# Side-chain replacements in a minibinder against a bacterial ASCH domain-containing protein

The target is a bacterial ASCH domain-containing protein.

Target sequence: MVFAKRLRDGVQRGEITCSVRIWERPHVKVGGRYRMEEGSIEVDSIEPIGFPDITPELARESGFLGVLDLLKVAKHGRGDKIYLIRFHYVPTFKHAASKASALLRQARRIPRR

Starting binder sequence: NREERRFNAEIRRLLFDLVRMGDRMAARRKDPVSRRRFRRDFAEVLRNASPRARRFLEGRIDDDWLEFLLGQ

Predicted starting complex, target first:
Amino acid sequence: MVFAKRLRDGVQRGEITCSVRIWERPHVKVGGRYRMEEGSIEVDSIEPIGFPDITPELARESGFLGVLDLLKVAKHGRGDKIYLIRFHYVPTFKHAASKASALLRQARRIPRR
Amino acid sequence: NREERRFNAEIRRLLFDLVRMGDRMAARRKDPVSRRRFRRDFAEVLRNASPRARRFLEGRIDDDWLEFLLGQ
């Protein structure tokens, strides 16, 4: 799940907790975790909505100046269905920690003599 | 229902048309001639929209469109 660069800080700080996407079908799943920066986005809900539901308030909640600002980004999606995705940011090093743990285990592996 | 689907399709078309108009203006947002042309083209979009779509657009995007074009 990709965010415009200017939004990523707000997502990481937990200030942006929703996104509007235009897709043929959902590209994410509830409970799914998708890497973003040093952590992950965990999807809390996916709701199909109509264009009238894209209010100035929702656009600002999503980190945009207004409805058309949001739509300039959302238009890059392929499809005719609108999804409101709510999520939270999980600052996790699980992937990096897992890789570091594997490297440490490999470095510590000493054949018996 | 069918009538709601038609309204949603019209709104989708109109909003993306307005976004494309804004994209064409972005490099010239401070030029008074370009701003007048944009305002004229925007008024034409509203004039040709269905009454329901016009009310929707006028209630949601007039200030946002202008602020978006000027505020970046």

All structures here are modelled and every statement about binding is a prediction drawn from them, not a measurement.

## Phe56Val and Gln72Trp

The first variant replaces binder Phe56, in helix 3, with valine and the terminal Gln72 with tryptophan. Neither original residue has assignable contacts, because the starting binder cannot be placed reliably on the target. With these replacements, the binder is expected to bind less tightly. Its placement stays uncertain, so contacts offer no explanation. The starting sequence remains the working design.

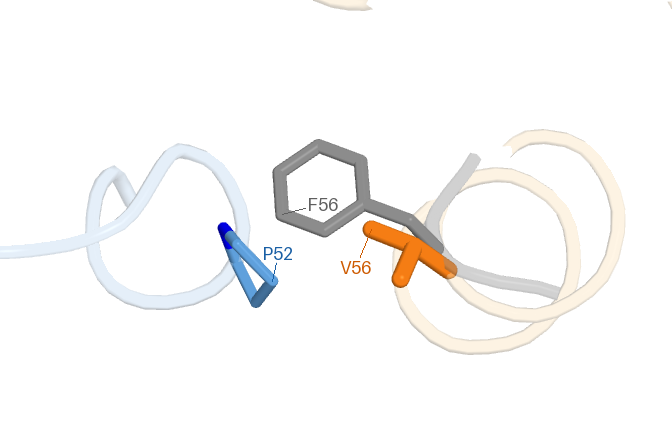
Phe56Val near target Pro52, with the earlier binder superposed on the variant's pose (old side chain gray, new orange, target residues blue). Only one of the repeated predictions is pictured each time, with dashes for its possible hydrogen bonds; the text follows the consensus of the predictions, so the two can differ.

## Arg12Asp and Phe16Trp

In binder helix 1, Arg12Asp reverses a charge and Phe16Trp enlarges an aromatic ring, at positions with no defined partners. This variant is predicted to bind less tightly than the working design. It too lacks a dependable pose, leaving the cause unknown, and both replacements are dropped.

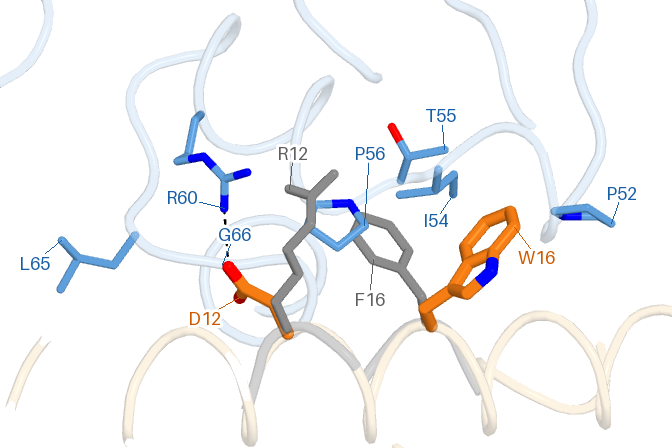
Arg12Asp and Phe16Trp with target residues including Pro52, Pro56 and Leu65, the earlier binder superposed on the variant's pose.

## Arg60Asn and Leu69Asn

Asparagine replaces both Arg60 in binder helix 3 and Leu69 in helix 4, neither of which has established contacts. Predicted binding is far better than that of the working design, and this variant takes its place.

The binder now adopts a well-defined pose, with Asn60 resting against target Pro56 and Asn69 making no persistent contact. A compact, neutral side chain may fit beside the proline more easily than a long, charged one, although an indirect contribution from Leu69Asn cannot be excluded.

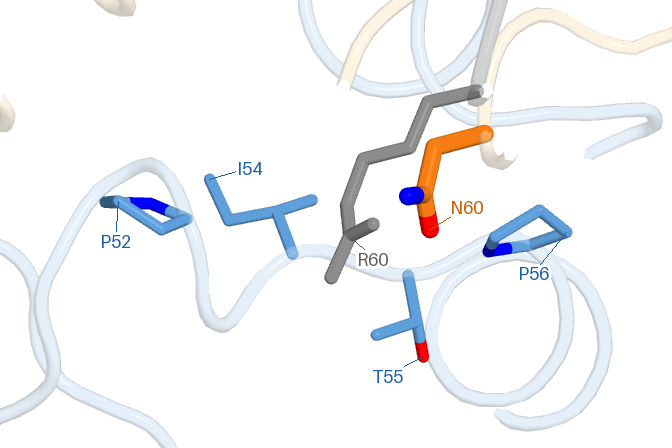
Arg60Asn beside target Pro52, Ile54, Thr55 and Pro56.

## Asp23Arg and Phe56Leu

Asp23Arg reverses the charge of a binder helix 1 residue that forms a salt bridge with target Lys72, while Phe56Leu removes a ring lying against target Pro52. With this pair, the binder is expected to bind far less tightly, and the variant is set aside. No reliable pose remains. Arginine would plausibly repel the lysine that aspartate attracts, though the smaller residue at position 56 may contribute.

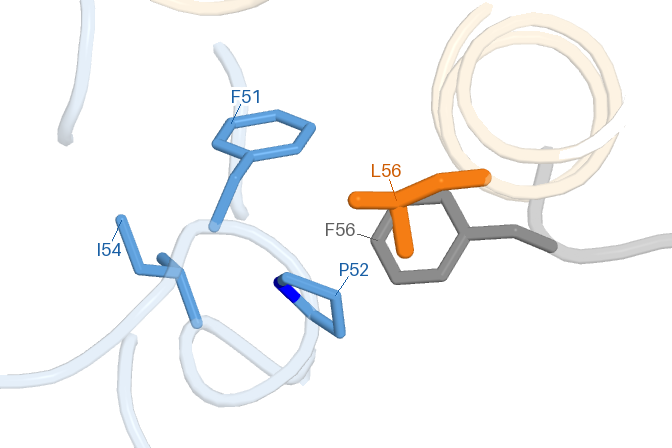
Phe56Leu beside target Phe51, Pro52 and Ile54.

## Asn8Asp and Leu18Gln

Both replacements lie in binder helix 1, where Asn8 hydrogen-bonds to the backbone of target Phe51 and touches target Pro52, and Leu18 meets target Leu68. The variant is predicted to bind much more weakly than the working design and is not kept. Its position on the target is unresolved. Aspartate lacks asparagine's side-chain hydrogen-bond donor, and glutamine brings a polar group to a leucine pairing, so either could be responsible.

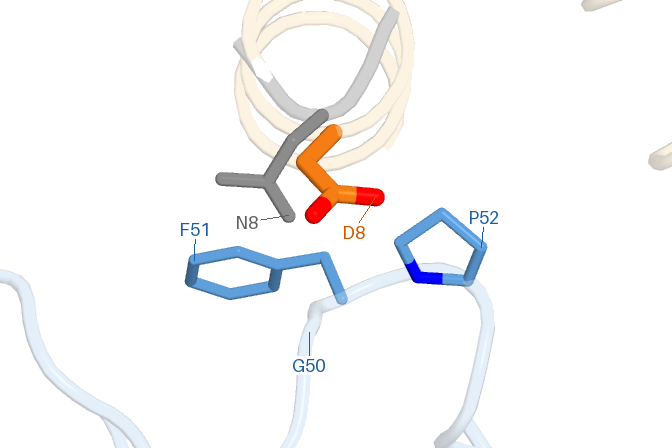
Asn8Asp near target Gly50, Phe51 and Pro52, with the variant superposed on the earlier pose.

## Phe56Leu and Asn60Tyr

In binder helix 3, leucine replaces Phe56, which contacts target Pro52, and tyrosine replaces Asn60, which contacts target Pro56. Computed binding is far worse than that of the working design, which stands.

Leu56 still reaches target Pro52. Tyr60 lies against target Pro56 and Val67 and hydrogen-bonds to the target backbone at Pro52 and Ile54. These added contacts do not explain the decline, which might reflect the cost of fitting a bulky residue at position 60 or poorer packing at 56.

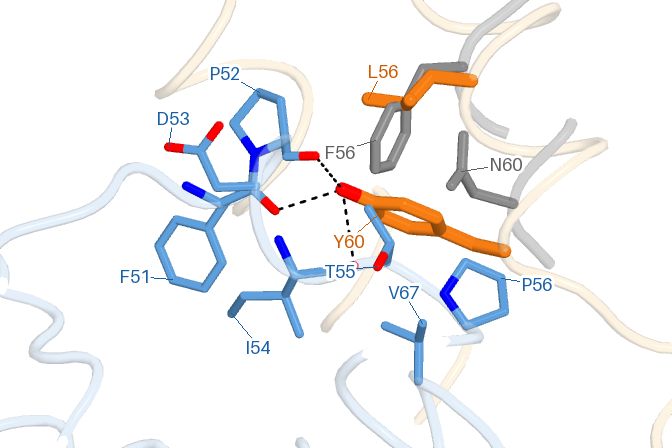
Asn60Tyr and Phe56Leu with target Phe51 through Pro56 and Val67.

## Asn8Arg and Asp62Pro

Arginine replaces binder Asn8, the hydrogen-bond partner of target Phe51, and proline replaces the loop residue Asp62, which only grazes target Leu65 and Gly66. With both changes, the binder is expected to bind far less tightly, and neither is retained. The model no longer places it with confidence. Arginine may be too long for a close approach to the target backbone, and proline may distort the loop.

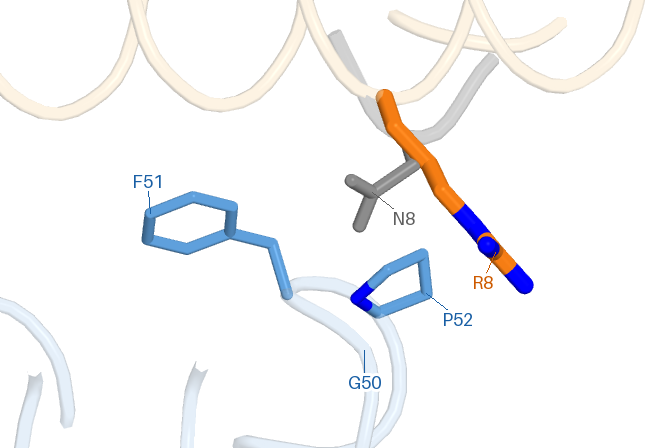
Asn8Arg beside target Gly50, Phe51 and Pro52.

## Asn8Arg and Arg55Ala

The same replacement of binder Asn8, next to target Phe51 and Pro52, now accompanies Arg55Ala, at a helix 3 position without lasting target contact. This variant is predicted to bind far less tightly than the working design and is discarded. Its pose is again uncertain. Loss of the asparagine is the simpler explanation, although Arg55 could support the binder's own fold.

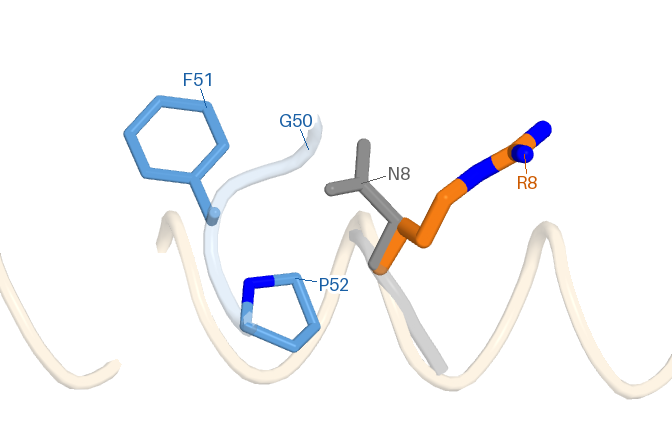
Asn8Arg near target Gly50, Phe51 and Pro52, with the variant overlaid on the earlier pose.

## Asn8Arg and Asp62Ala

Asn8Arg again alters the binder's link to the target Phe51 backbone, while Asp62, at the fringe of target Leu65 and Gly66, becomes alanine. Predicted binding is far worse than that of the working design, which is unchanged. No dependable pose emerges. Similar results with three different accompanying replacements point to Asn8Arg as the shared liability, though it is not tested alone.

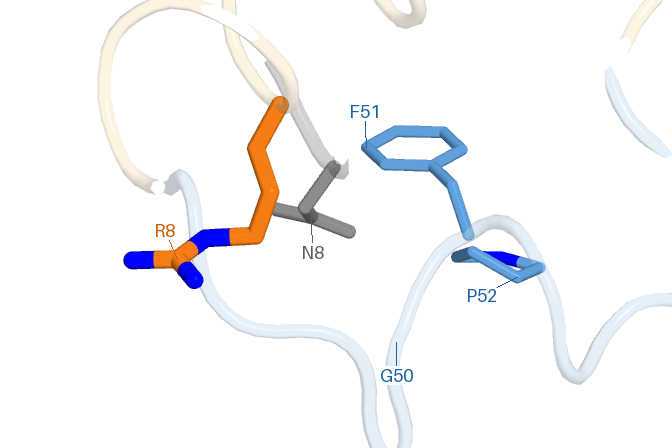
Asn8Arg with the target segment from Gly50 to Pro52.

## Ile11Gln and Val19Arg

Two hydrophobic residues of binder helix 1 become polar. Ile11 sits against target Phe51 and Pro52, and Val19 against target Leu71, Lys72 and Lys75. With glutamine and arginine there, the binder is expected to bind much less tightly, so the pair is dropped. The complex is poorly defined. Glutamine probably suits the nonpolar rings badly, and arginine would bring positive charge toward the lysines.

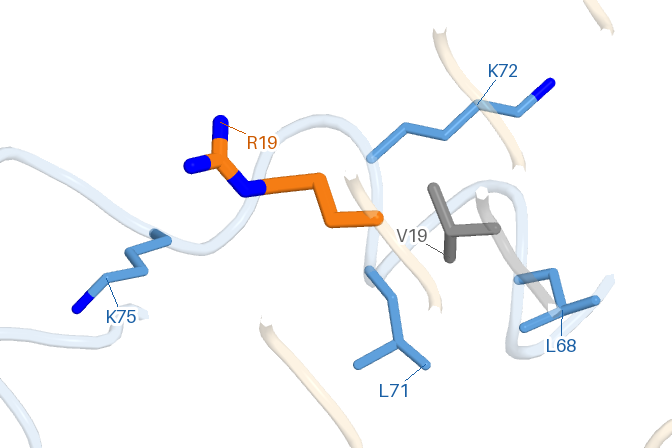
Val19Arg among target Leu68, Leu71, Lys72 and Lys75.

## Arg12Glu and Leu18Phe

Glutamate replaces binder Arg12, which leans on target Phe51, and phenylalanine replaces Leu18, which touches target Leu68. The variant is computed to bind far more weakly than the working design and is not adopted.

Both new residues keep those partners. Elsewhere, binder Trp65 gains contact with target Asp69, and binder Val19 loses target Lys75. Such modest shifts do not readily explain so large a decline, and they show that keeping a contact need not preserve predicted affinity.

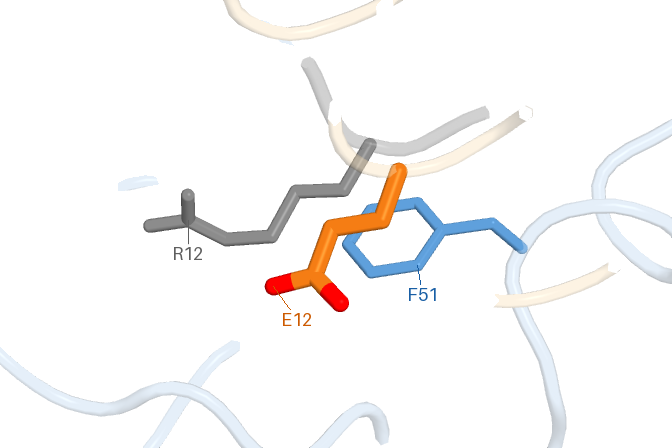
Arg12Glu beside target Phe51.

## Phe56Val and Asn69Phe

Phe56Val shortens a binder side chain that meets target Pro52, and Asn69Phe adds a ring at a helix 4 position with no stable target partner. Modelled binding is far worse than that of the working design, which is retained. The variant has no trustworthy placement. Valine may be too short to cover the proline and is less favorable in helices, but the hydrophobic residue at position 69 could also matter.

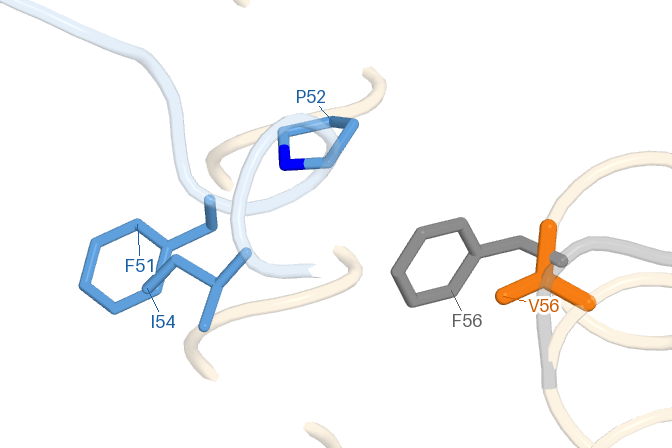
Phe56Val near target Phe51, Pro52 and Ile54, with the variant superposed on the earlier pose.

## Asp23Gln and Trp65Phe

Asp23Gln neutralizes the binder's salt-bridge partner for target Lys72, and Trp65Phe shrinks the helix 4 ring that covers target Leu68. With these replacements, the binder is expected to bind far less tightly, and neither is carried forward. The pose becomes uncertain. Both changes look mild, yet together they plausibly weaken charge pairing and hydrophobic packing along the same target helix.

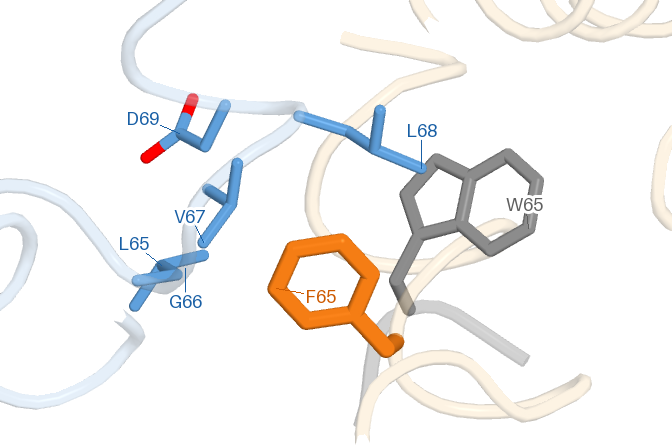
Trp65Phe near target Leu65 through Asp69, with the variant overlaid on the earlier pose.

## Asp23Gln and Ile61Glu

Asp23Gln, opposite target Lys72, is now paired with glutamate in place of Ile61, a binder loop residue touching target Leu68. This variant is predicted to bind much less tightly than the working design and is set aside. It cannot be positioned reliably. The recurring loss of Asp23 suggests that its charge matters, although burying a carboxylate against leucine could be costly in itself.

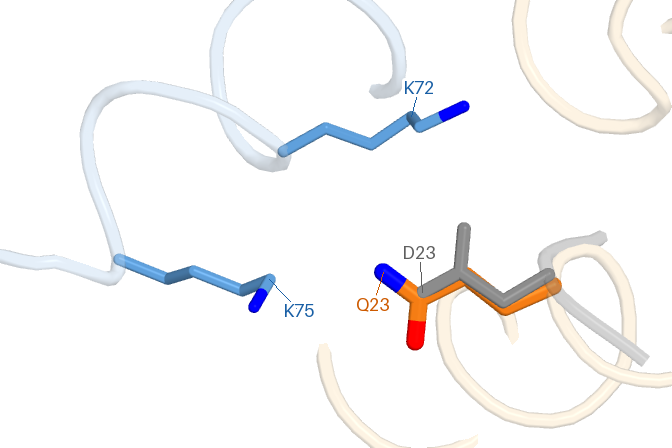
Asp23Gln near target Lys72 and Lys75, with the variant superposed on the earlier pose.

## Ile11Leu and Ala26Arg

In binder helix 1, leucine replaces Ile11, which contacts target Phe51 and Pro52, and arginine replaces Ala26, which has no consistent partner. Predicted binding is better than that of the working design, and both replacements are carried forward.

Leu11 keeps the same partners, and Arg26 makes no lasting contact. Binder Phe16 gains target Ile22, while binder Asp62 comes near the like-charged target Asp69. Binder Leu15 and Val19 lose touch with target Val67 and Lys75, respectively. Leucine may favor the helix or refine its packing, but the contacts do not establish which replacement helps.

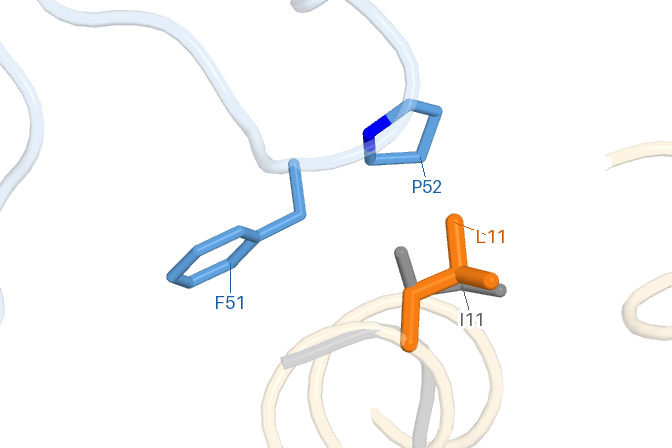
Ile11Leu beside target Phe51 and Pro52.

## Asn8Glu and Asp23Tyr

Glutamate replaces binder Asn8, hydrogen-bonded to the target Phe51 backbone, and tyrosine replaces Asp23, paired with target Lys72. With both, the binder is expected to bind far less tightly than the updated working design, which stands.

The binder takes a different pose. Glu8 has no stable partner, while Tyr23 hydrogen-bonds to the backbone of target Gln12 and contacts target Arg13, Gly14, Tyr89 and Pro91. The move suggests that the original polar pairings help hold helix 1 in register.

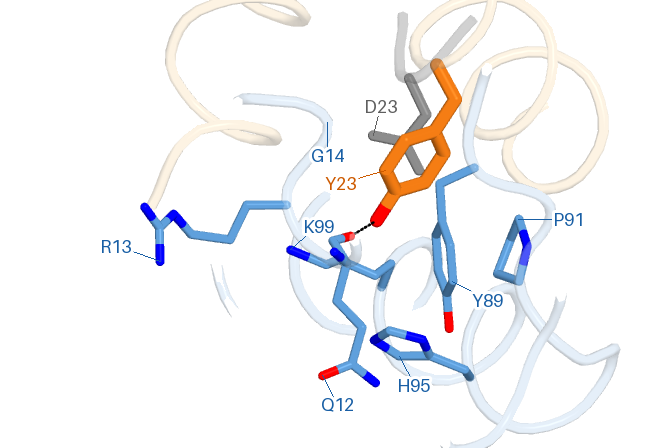
Asp23Tyr with target residues including Gln12, Arg13, Tyr89 and Pro91, the earlier binder superposed on the variant's pose.

## Phe7Gly and Phe16Tyr

Phe7Gly removes a binder helix 1 ring resting on target Pro52. Phe16Tyr adds a hydroxyl to another, nestled among target Ile22, Phe51 and Leu71. The variant is predicted to bind far more weakly than the working design and is not kept.

Gly7 has no persistent contact, and Tyr16 meets target Lys75 instead of the hydrophobic cluster. Binder Asn8 loses its hydrogen bond, and binder Asp62 no longer approaches target Asp69. Glycine may loosen the helix as well as removing packing, while the hydroxyl may resist burial.

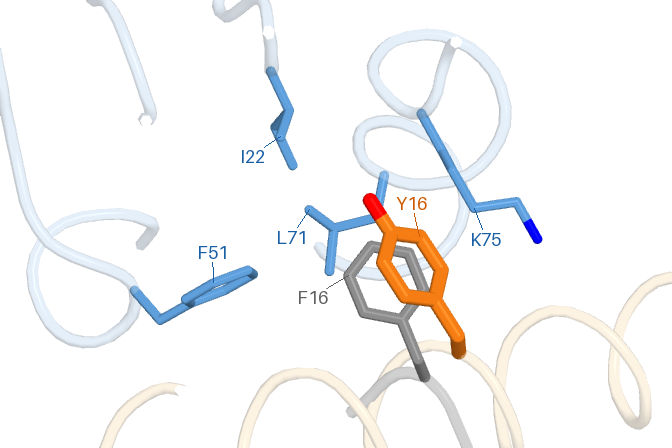
Phe16Tyr with target Ile22, Phe51, Leu71 and Lys75.

## Phe7Arg and Asn60Arg

Arginine replaces binder Phe7 and Asn60, which touch target Pro52 and Pro56, respectively. Computed binding is far worse than that of the working design, and the pair is dropped.

Arg7 finds no steady partner, and binder Asn8 again loses its hydrogen bond, suggesting that Phe7 helps seat its neighbor. Arg60 leaves target Pro56, contacts target Val67 and hydrogen-bonds to the target backbone at Pro52 and Ile54. As with tyrosine there, these bonds apparently fail to offset the variant's costs.

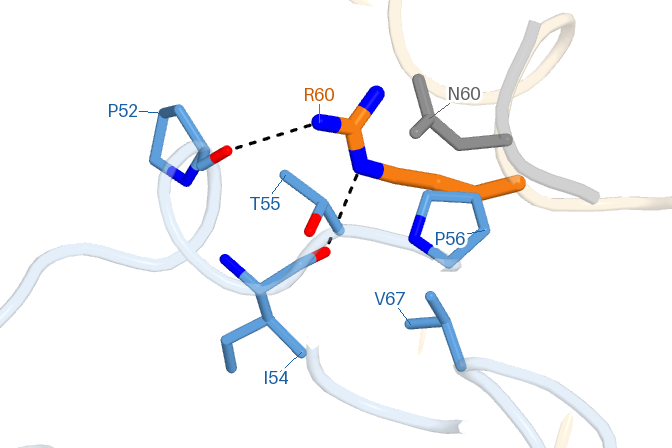
Asn60Arg with target Pro52, Ile54, Thr55, Pro56 and Val67.

## The resulting design

The best design overall carries Ile11Leu, Ala26Arg, Arg60Asn and Leu69Asn. It has a confidently modelled interface and is predicted to bind far better than the starting binder.

Final sequence: NREERRFNAELRRLLFDLVRMGDRMRARRKDPVSRRRFRRDFAEVLRNASPRARRFLEGNIDDDWLEFNLGQ

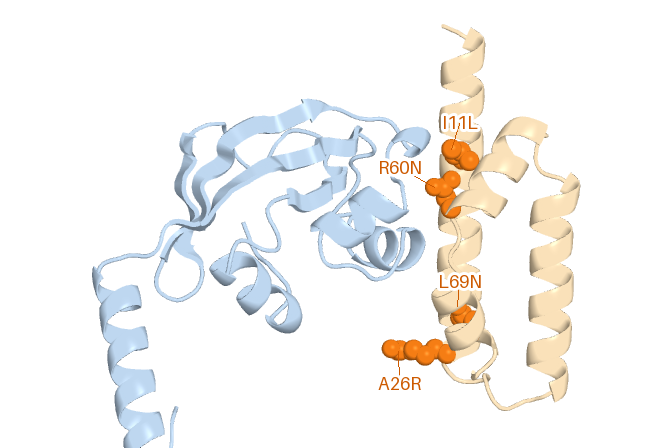
The whole final complex, with the target pale blue, the binder pale orange and side chains differing from the start as orange spheres.

## What the target wants from a binder

The predictions favor hydrophobic coverage of two target patches. Around target Phe51 and Pro52, the binder supplies Phe7, Leu11, Leu15, Phe16 and Phe56, assisted by Arg12. Around target Leu68 and Leu71, it supplies Leu18, Val19, Ile61 and Trp65, with Leu15 and Phe16 bridging the patches. Short polar binder residues are favored at the edges: Asn8 for the backbone of target Phe51, Asp23 for target Lys72 and Asn60 beside target Pro56.

Because the replacements come in pairs, individual preferences remain inferences. The predictions disfavor polar groups in the hydrophobic patches, smaller side chains in place of the binder's aromatic rings, loss of the negative charge at position 23, charged residues at position 8 and bulky ones at position 60, even when that bulk brings additional hydrogen bonds.